# Fitting a helical minibinder to small redox-active disulfide protein 2

The starting design is an 88-residue minibinder that lays its second and third helices against a bacterial target, small redox-active disulfide protein 2.

Target sequence: MKLFKKKEEEKTCCNCNVDAIAEAEKLKSDKGIKILGSGCAKCQALEKAVRTAVEELALDYSIDHITDFAQIASYGVMSTPAIVVDGKVVAYGKVLSVTEVKDILKGI

Starting binder: SPRRRRLLRRLERNFIREAKRQGLSEERLREWLADNLELMVVAFERLPERRARRAFVRALRRYGFSEREAEKAFRIFLRAFREYKRAQ

Computed backbone of the complex, before any changes:
Amino acid sequence: MKLFKKKEEEKTCCNCNVDAIAEAEKLKSDKGIKILGSGCAKCQALEKAVRTAVEELALDYSIDHITDFAQIASYGVMSTPAIVVDGKVVAYGKVLSVTEVKDILKGI
Amino acid sequence: SPRRRRLLRRLERNFIREAKRQGLSEERLREWLADNLELMVVAFERLPERRARRAFVRALRRYGFSEREAEKAFRIFLRAFREYKRAQ
Repeated sequence: MKLFKKKEEEKTCCNCNVDAIAEAEKLKSDKGIKILGSGCAKCQALEKAVRTAVEELALDYSIDHITDFAQIASYGVMSTPAIVVDGKVVAYGKVLSVTEVKDILKGI
Repeated sequence: SPRRRRLLRRLERNFIREAKRQGLSEERLREWLADNLELMVVAFERLPERRARRAFVRALRRYGFSEREAEKAFRIFLRAFREYKRAQ
């Protein structure tokens, strides 16, 4: 009962409940921009560049900075700082300029 | 913790010494490790070895190492990592 109240939507399969919850949480955690790194000066510089680029492009992205090494490792990254957009690692191992970040966000 | 930091420095020293002996660029390895040593240790703790190997090799390829060199470095690091875990 309580578990199913979280999903007010109808279910089409009895055993889909657990899988659907896991997939919804994965999709939610994957959305937005994540900056991976320990919080050092390089990571802060990258975060500032990303926030500036998002503002200049008028994009509606949440931006989170992930500092937990176990979470960072789960992306398969061993060079920080890194940028993840909607669950995909798009750059790692350097601090990007605002222009470089804008190019990435535009798909270039 | 002071003890963990000491063990991490020993891991790095052992890795670099053996990698240099086997012809790998010490300076490029240190450049990579400066900001990433602890992340790599946690990655080796948390990932299956096959995934850790792939991520390690990919990272070193970006620092100008060939695939063969990166695979060699992986084996050296794995040995040093195992020594680190035993000393904890």

The target's Met78, a loop residue, sits amid the binder's Leu39, Met40, Phe44, Ala55, Phe56 and Ala59. The binder's Trp32 and Asn36 hydrogen-bond to the same loop, while its Glu38, Leu39 and Val42 rest on the target helix carrying Phe69.

All structures and binding effects here are computed, and none has been measured. Each mutant is compared with the template it is made from, meaning the best design so far.

## Helix 3 and the loop before it

Problem: What happens when p.Glu38Gln, p.Phe56Ile, p.Arg58Asn and p.Ala59Ile enter the binder together?

Solution: Predicted affinity decreases sharply. In the template, Glu38 lies against the target's Phe69, Phe56 and Ala59 flank its Met78, and Arg58 hydrogen-bonds to its Gly76 backbone. The mutant cannot be placed reliably, so its contacts are unknown and no single swap can be blamed.

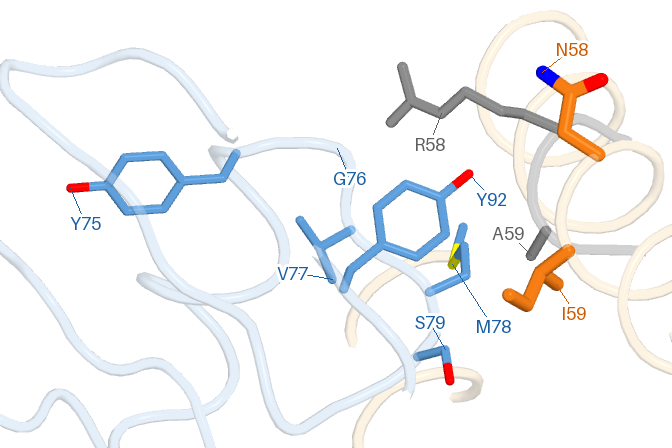
The swaps p.Ala59Ile and p.Arg58Asn, with old side chains in gray, new ones in orange, and target residues including Gly76, Met78 and Tyr92 in blue. Here and below, any dashes link polar atoms that lie close in one sampled model; the text follows the consensus of the predictions, so the two can differ.

Problem: How does p.Leu47Val, in the loop between helices 2 and 3, fare?

Solution: The modelled interaction gets much weaker. Leucine and valine both only graze the target's Ala73, so the contacts do not explain the loss.

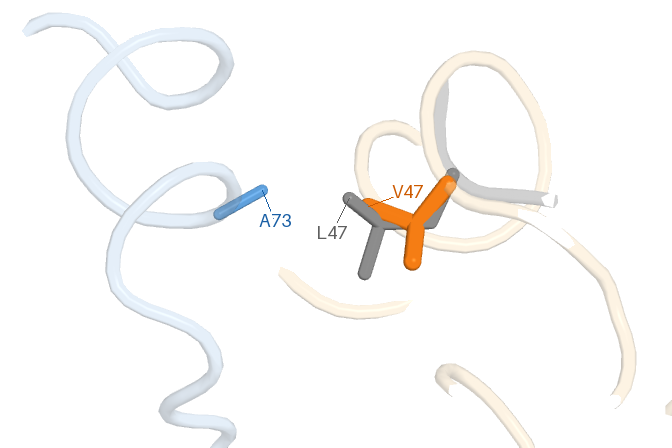
The swap p.Leu47Val beside the target's Ala73.

Problem: What comes of combining p.Arg46Ala, p.Phe56Arg, p.Arg58Tyr and p.Tyr63Asp?

Solution: The set is predicted to be severely damaging. It replaces side chains that meet the target's Met78 and Gly76 and lightly brush its Ala70, Ser79 and Gly93. A charge at position 56, beside nonpolar methionine, may be costly, but with four swaps and no trustworthy model of the complex, that remains a guess.

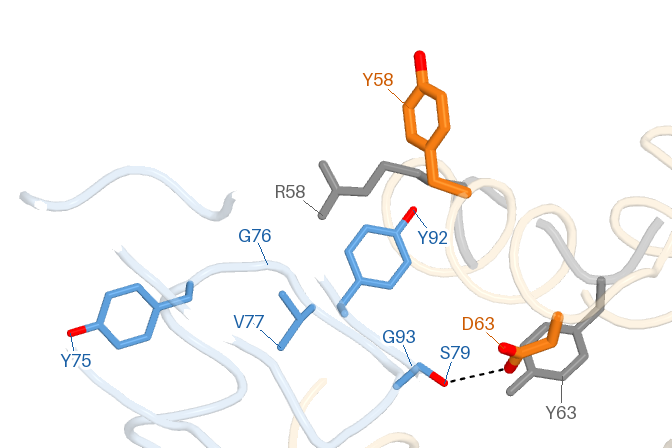
The swaps p.Arg58Tyr and p.Tyr63Asp, with target residues including Gly76, Ser79, Tyr92 and Gly93.

Problem: What does p.Phe56Ala do alone?

Solution: Predicted binding is essentially unchanged. Alanine hardly reaches the target's Met78, where the ring sat snugly, and the binder's Trp32 loses its hydrogen bond to the target's Ser79. The ring appears dispensable, but a tie does not replace the template, so Phe56 stays.

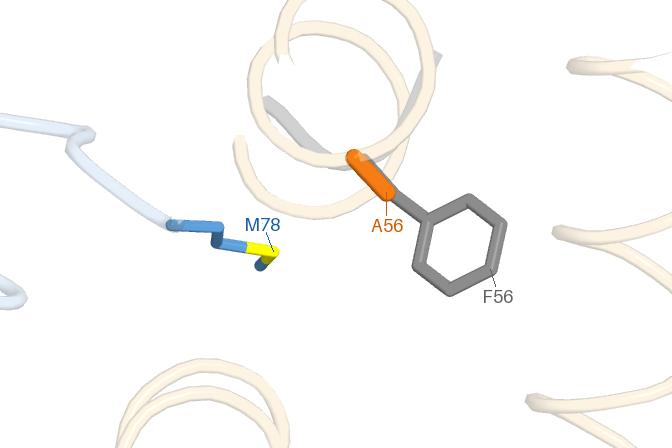
The swap p.Phe56Ala next to the target's Met78.

Problem: And p.Ala52Tyr, a turn earlier in helix 3?

Solution: The modelled interface deteriorates. Tyrosine, like alanine, makes only glancing contact with the target's Met78. Its bulk adds no packing and may be awkward to accommodate, though the contacts show no clear cause.

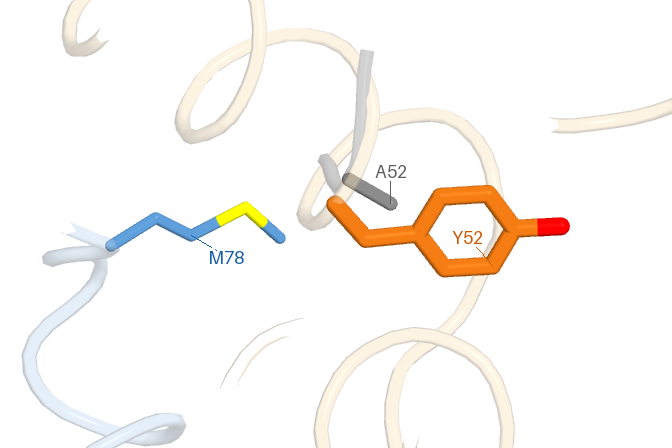
The swap p.Ala52Tyr with the target's Met78.

Problem: What is the effect of p.Arg58Leu?

Solution: It is predicted to be tolerated. Leucine cannot donate arginine's hydrogen bond to the target's Gly76 backbone and merely skims its Tyr92. That bond probably contributes little, as is common where water can serve as an alternative partner.

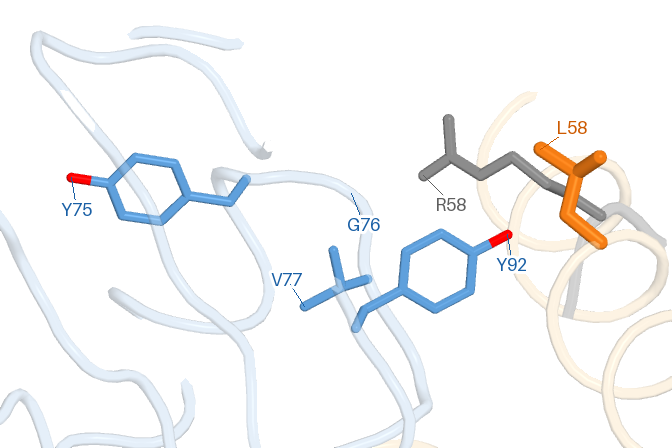
The swap p.Arg58Leu among the target's Tyr75, Gly76, Val77 and Tyr92.

## Where helix 2 turns into helix 3

Problem: How does the design respond to p.Arg46Val, at the end of helix 2?

Solution: Predicted affinity increases, and this mutant becomes the template. Arginine scarcely meets the target's Ala70, whereas valine settles against it. A compact, nonpolar side chain plausibly suits alanine's methyl group better than a long, charged one. The binder also shifts on the target, so the gain may extend beyond this contact.

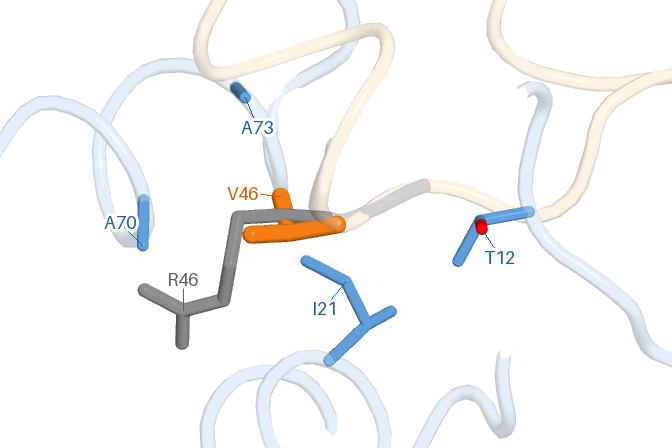
The swap p.Arg46Val, with the old binder laid onto the new pose, near the target's Thr12, Ile21, Ala70 and Ala73.

Problem: What follows from adding p.Leu47Met, p.Arg53Trp, p.Ala55Thr and p.Glu71Met?

Solution: Predicted binding is reduced. The template's Leu47 now leans on the target's Ile21 and Ala73, and methionine retains only Ala73. Thr55 keeps the target's Met78 but trades Gly76 for Val77, while binder positions 53 and 71 make no lasting contact either way. The binder moves, and its Trp32 loses the hydrogen bond to the target's Met78 backbone. These losses could matter, but the swaps' effects cannot be separated.

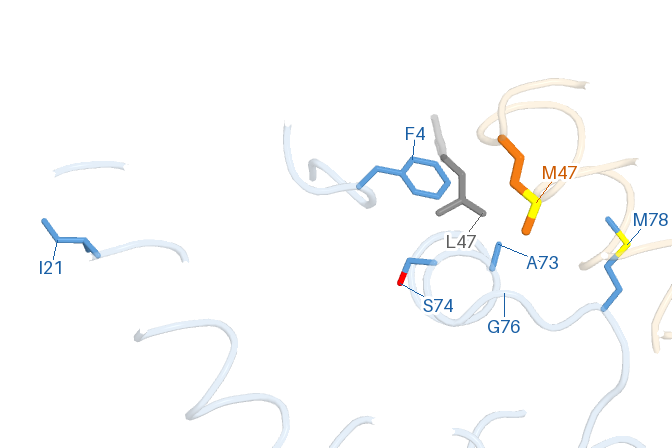
The swap p.Leu47Met, with target residues including Ile21, Ala73 and Met78.

Problem: What does p.Arg53Lys do?

Solution: Predicted affinity holds about steady. The swap preserves the positive charge, and neither side chain engages the target consistently.

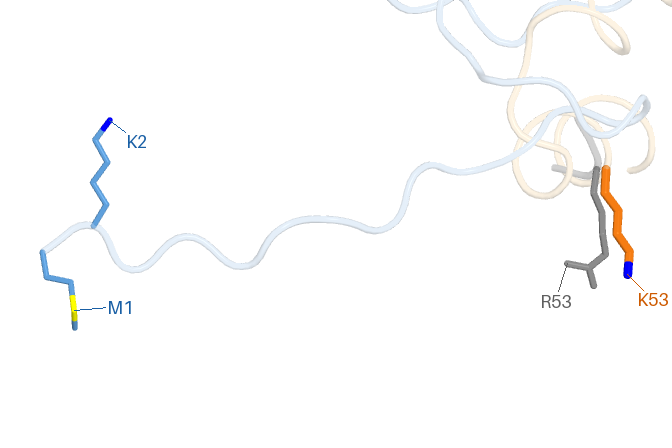
The swap p.Arg53Lys with the target's Met1 and Lys2.

Problem: What if p.Arg53Gln removes that charge?

Solution: This swap is also predicted to be tolerated. Glutamine likewise finds no stable partner on the target, suggesting that charge matters little here. The template keeps Arg53.

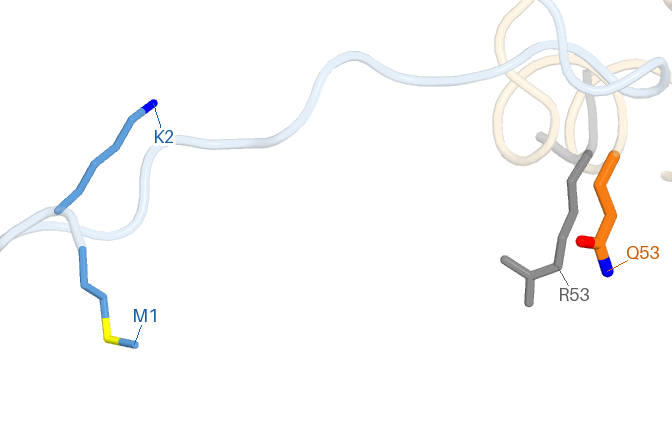
The swap p.Arg53Gln with the target's Met1 and Lys2.

## Around the target's Met78 and Tyr92

Problem: How does p.Met40Val, within helix 2, turn out?

Solution: The modelled interaction gets stronger, and Val40 joins Val46 in the template. Both the old and new side chains nestle against the target's Met78, and the binder's Arg62 gains contact with the target's Lys94. Valine has less flexibility to lose on binding and may let the surfaces settle together differently, though that is an inference.

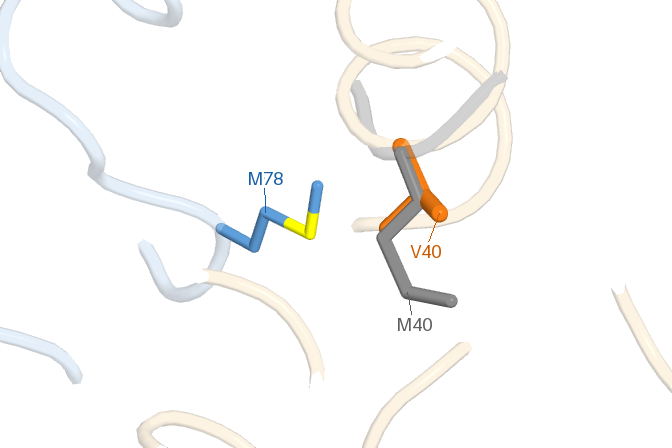
The swap p.Met40Val against the target's Met78.

Problem: What do p.Ala43His, p.Glu49Tyr, p.Ala55Leu and p.Tyr63His do together?

Solution: Predicted affinity decreases. His43 presses on the target's Ala73 and Met78, which alanine only brushed, and hydrogen-bonds to its Val77 backbone. The other swapped positions keep their contacts, including the backbone hydrogen bond from position 49 to the target's Lys11, and the binder's Trp32 gains packing against Met78.

However, the binder's Leu39, Val42 and Arg58 lose their hold on the target's Ala73, Ala70 and Tyr92, respectively. The added bulk may make local contacts at the price of wedging neighbours apart.

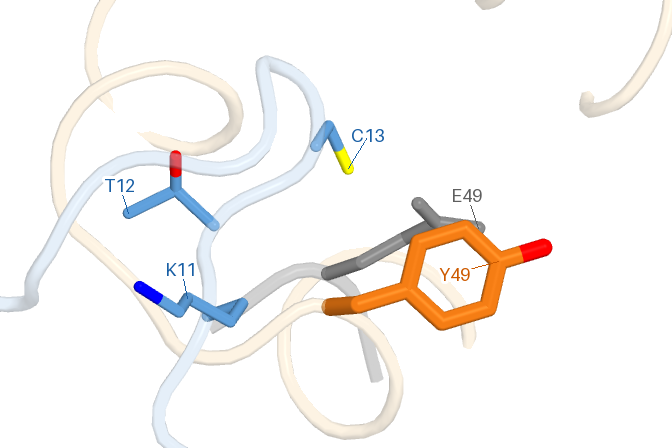
The swap p.Glu49Tyr alongside the target's Lys11, Thr12 and Cys13.

Problem: What happens with p.Arg62Leu, near the end of helix 3?

Solution: The modelled interaction stays about as strong. Arginine hydrogen-bonds to the target's Tyr92 backbone and stretches along Tyr92, Gly93 and Lys94. Leucine gives up that bond and the reach to Lys94. Meanwhile, the binder's Arg58 gains a hydrogen bond to Tyr92, which may compensate.

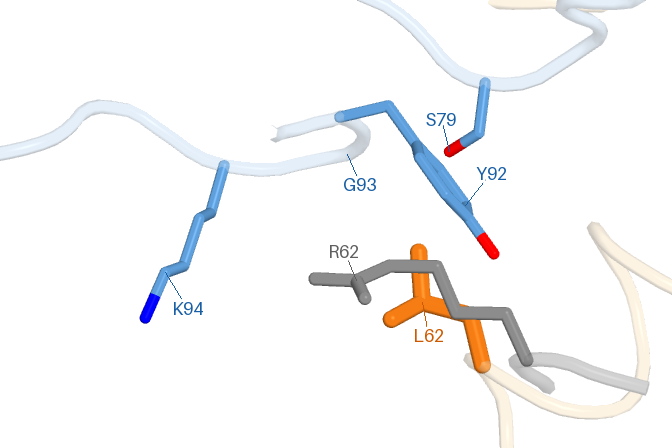
The swap p.Arg62Leu near the target's Ser79, Tyr92, Gly93 and Lys94.

Problem: How does p.Val57Lys affect the design?

Solution: Predicted binding is effectively unchanged. Neither residue maintains contact with the target, which probably explains why a new charge makes so little difference.

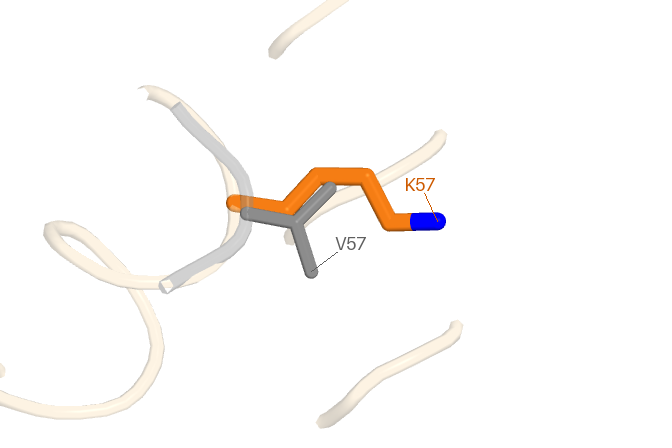
The swap p.Val57Lys, with no target residue close enough to be drawn.

Problem: What about a beta-branched side chain, through p.Arg62Ile?

Solution: It is predicted to be tolerated. Isoleucine retains only the packing against the target's Tyr92, to which the binder's Arg58 again forms a hydrogen bond. Arg62 stays in the template, although its wider reach appears unnecessary.

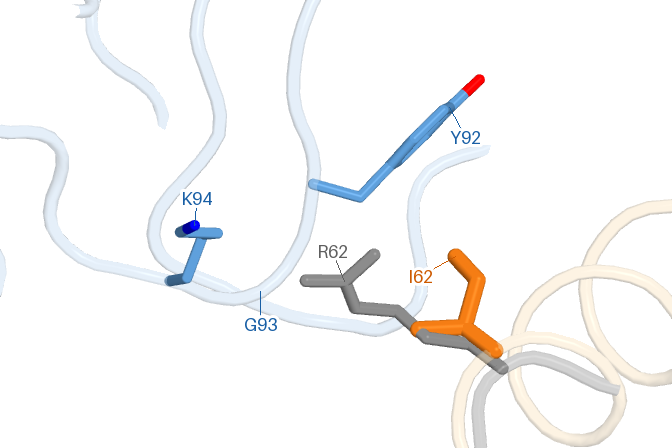
The swap p.Arg62Ile near the target's Tyr92, Gly93 and Lys94.

## The rim and the target's N-terminal segment

Problem: What results from p.Asp35Glu, p.Phe44Tyr, p.Arg50Tyr and p.Arg62Gly in one mutant?

Solution: The modelled interface improves, and all four swaps enter the template. Asp35 and Arg50 give up salt bridges to the target's Lys42 and Glu10, and their replacements make only faint contacts. Gly62 has no steady partner. Phe44 lay against the target's Cys13 and Met78, with a backbone hydrogen bond to Cys13, whereas Tyr44 meets the target's Phe4.

The pose shifts as well, parting the binder's Pro48 from the target's Val18, and the binder's Glu49 from the target's Lys11 and Cys13. In the new arrangement, the target's Leu3 and Phe4 lie against helix 4. Burying these nonpolar side chains may outweigh the lost polar bonds, but no swap can be credited alone.

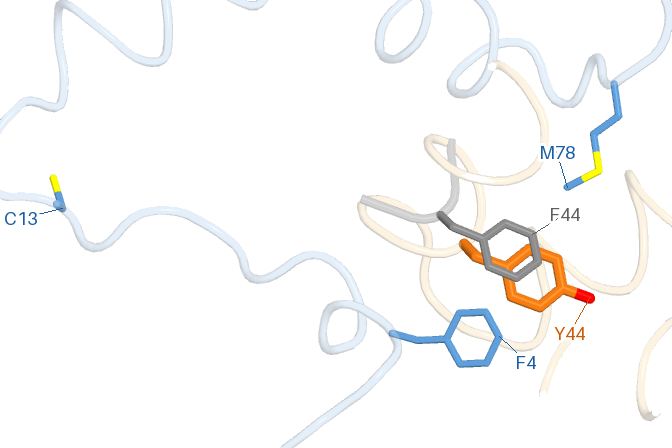
The swap p.Phe44Tyr with the target's Phe4, Cys13 and Met78.

Problem: What does a larger ring do in p.Tyr50Trp?

Solution: Predicted affinity remains about level, so Tyr50 stays. Tyrosine just grazes the target's Lys7 and tryptophan makes no persistent contact, suggesting that neither ring contributes much directly.

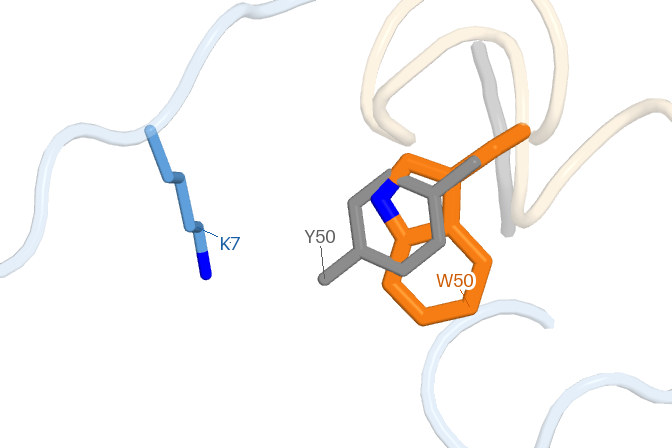
The swap p.Tyr50Trp with the target's Lys7.

## The whole interface

The best design overall carries p.Asp35Glu, p.Met40Val, p.Phe44Tyr, p.Arg46Val, p.Arg50Tyr and p.Arg62Gly. Its predicted binding is greatly improved over the start, and its interface is modelled with confidence.

Final binder: SPRRRRLLRRLERNFIREAKRQGLSEERLREWLAENLELVVVAYEVLPEYRARRAFVRALRGYGFSEREAEKAFRIFLRAFREYKRAQ

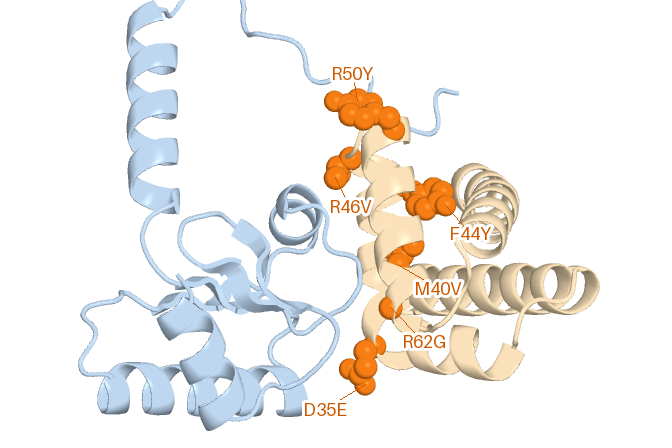
The whole final complex, with the target pale blue, the binder pale orange, and side chains that differ from the start as orange spheres.

The predictions favor a nonpolar cradle for the target's Met78, built from the binder's Leu39, Val40, Ala55, Phe56 and Ala59, although alanine also serves at position 56. Beside it, the binder's Trp32 and Asn36 supply hydrogen bonds to the target loop from Met78 to Thr80. Trp32, Asn36 and Leu39 are never swapped, so their importance is inferred from contacts alone.

Against the target's Phe69, Ala70 and Ala73, the favored binder surface is largely aliphatic: Leu39, Val42, Val46 and Leu47. Valines at 40 and 46 are each predicted to be advantageous as single swaps. The best model also surrounds the target's Leu3 and Phe4 with mostly nonpolar binder residues, including Tyr44, Ala52, Phe74, Leu78 and Phe81.

Binder positions 53 and 57 accept the single swaps tried, and arginine appears optional at 58 and 62. The predictions argue against valine at 47 and tyrosine at 52. Less certainly, because those swaps come in groups, they also discourage adding bulk at 43, 55 and 59 or charge at 56, all close around the target's Met78.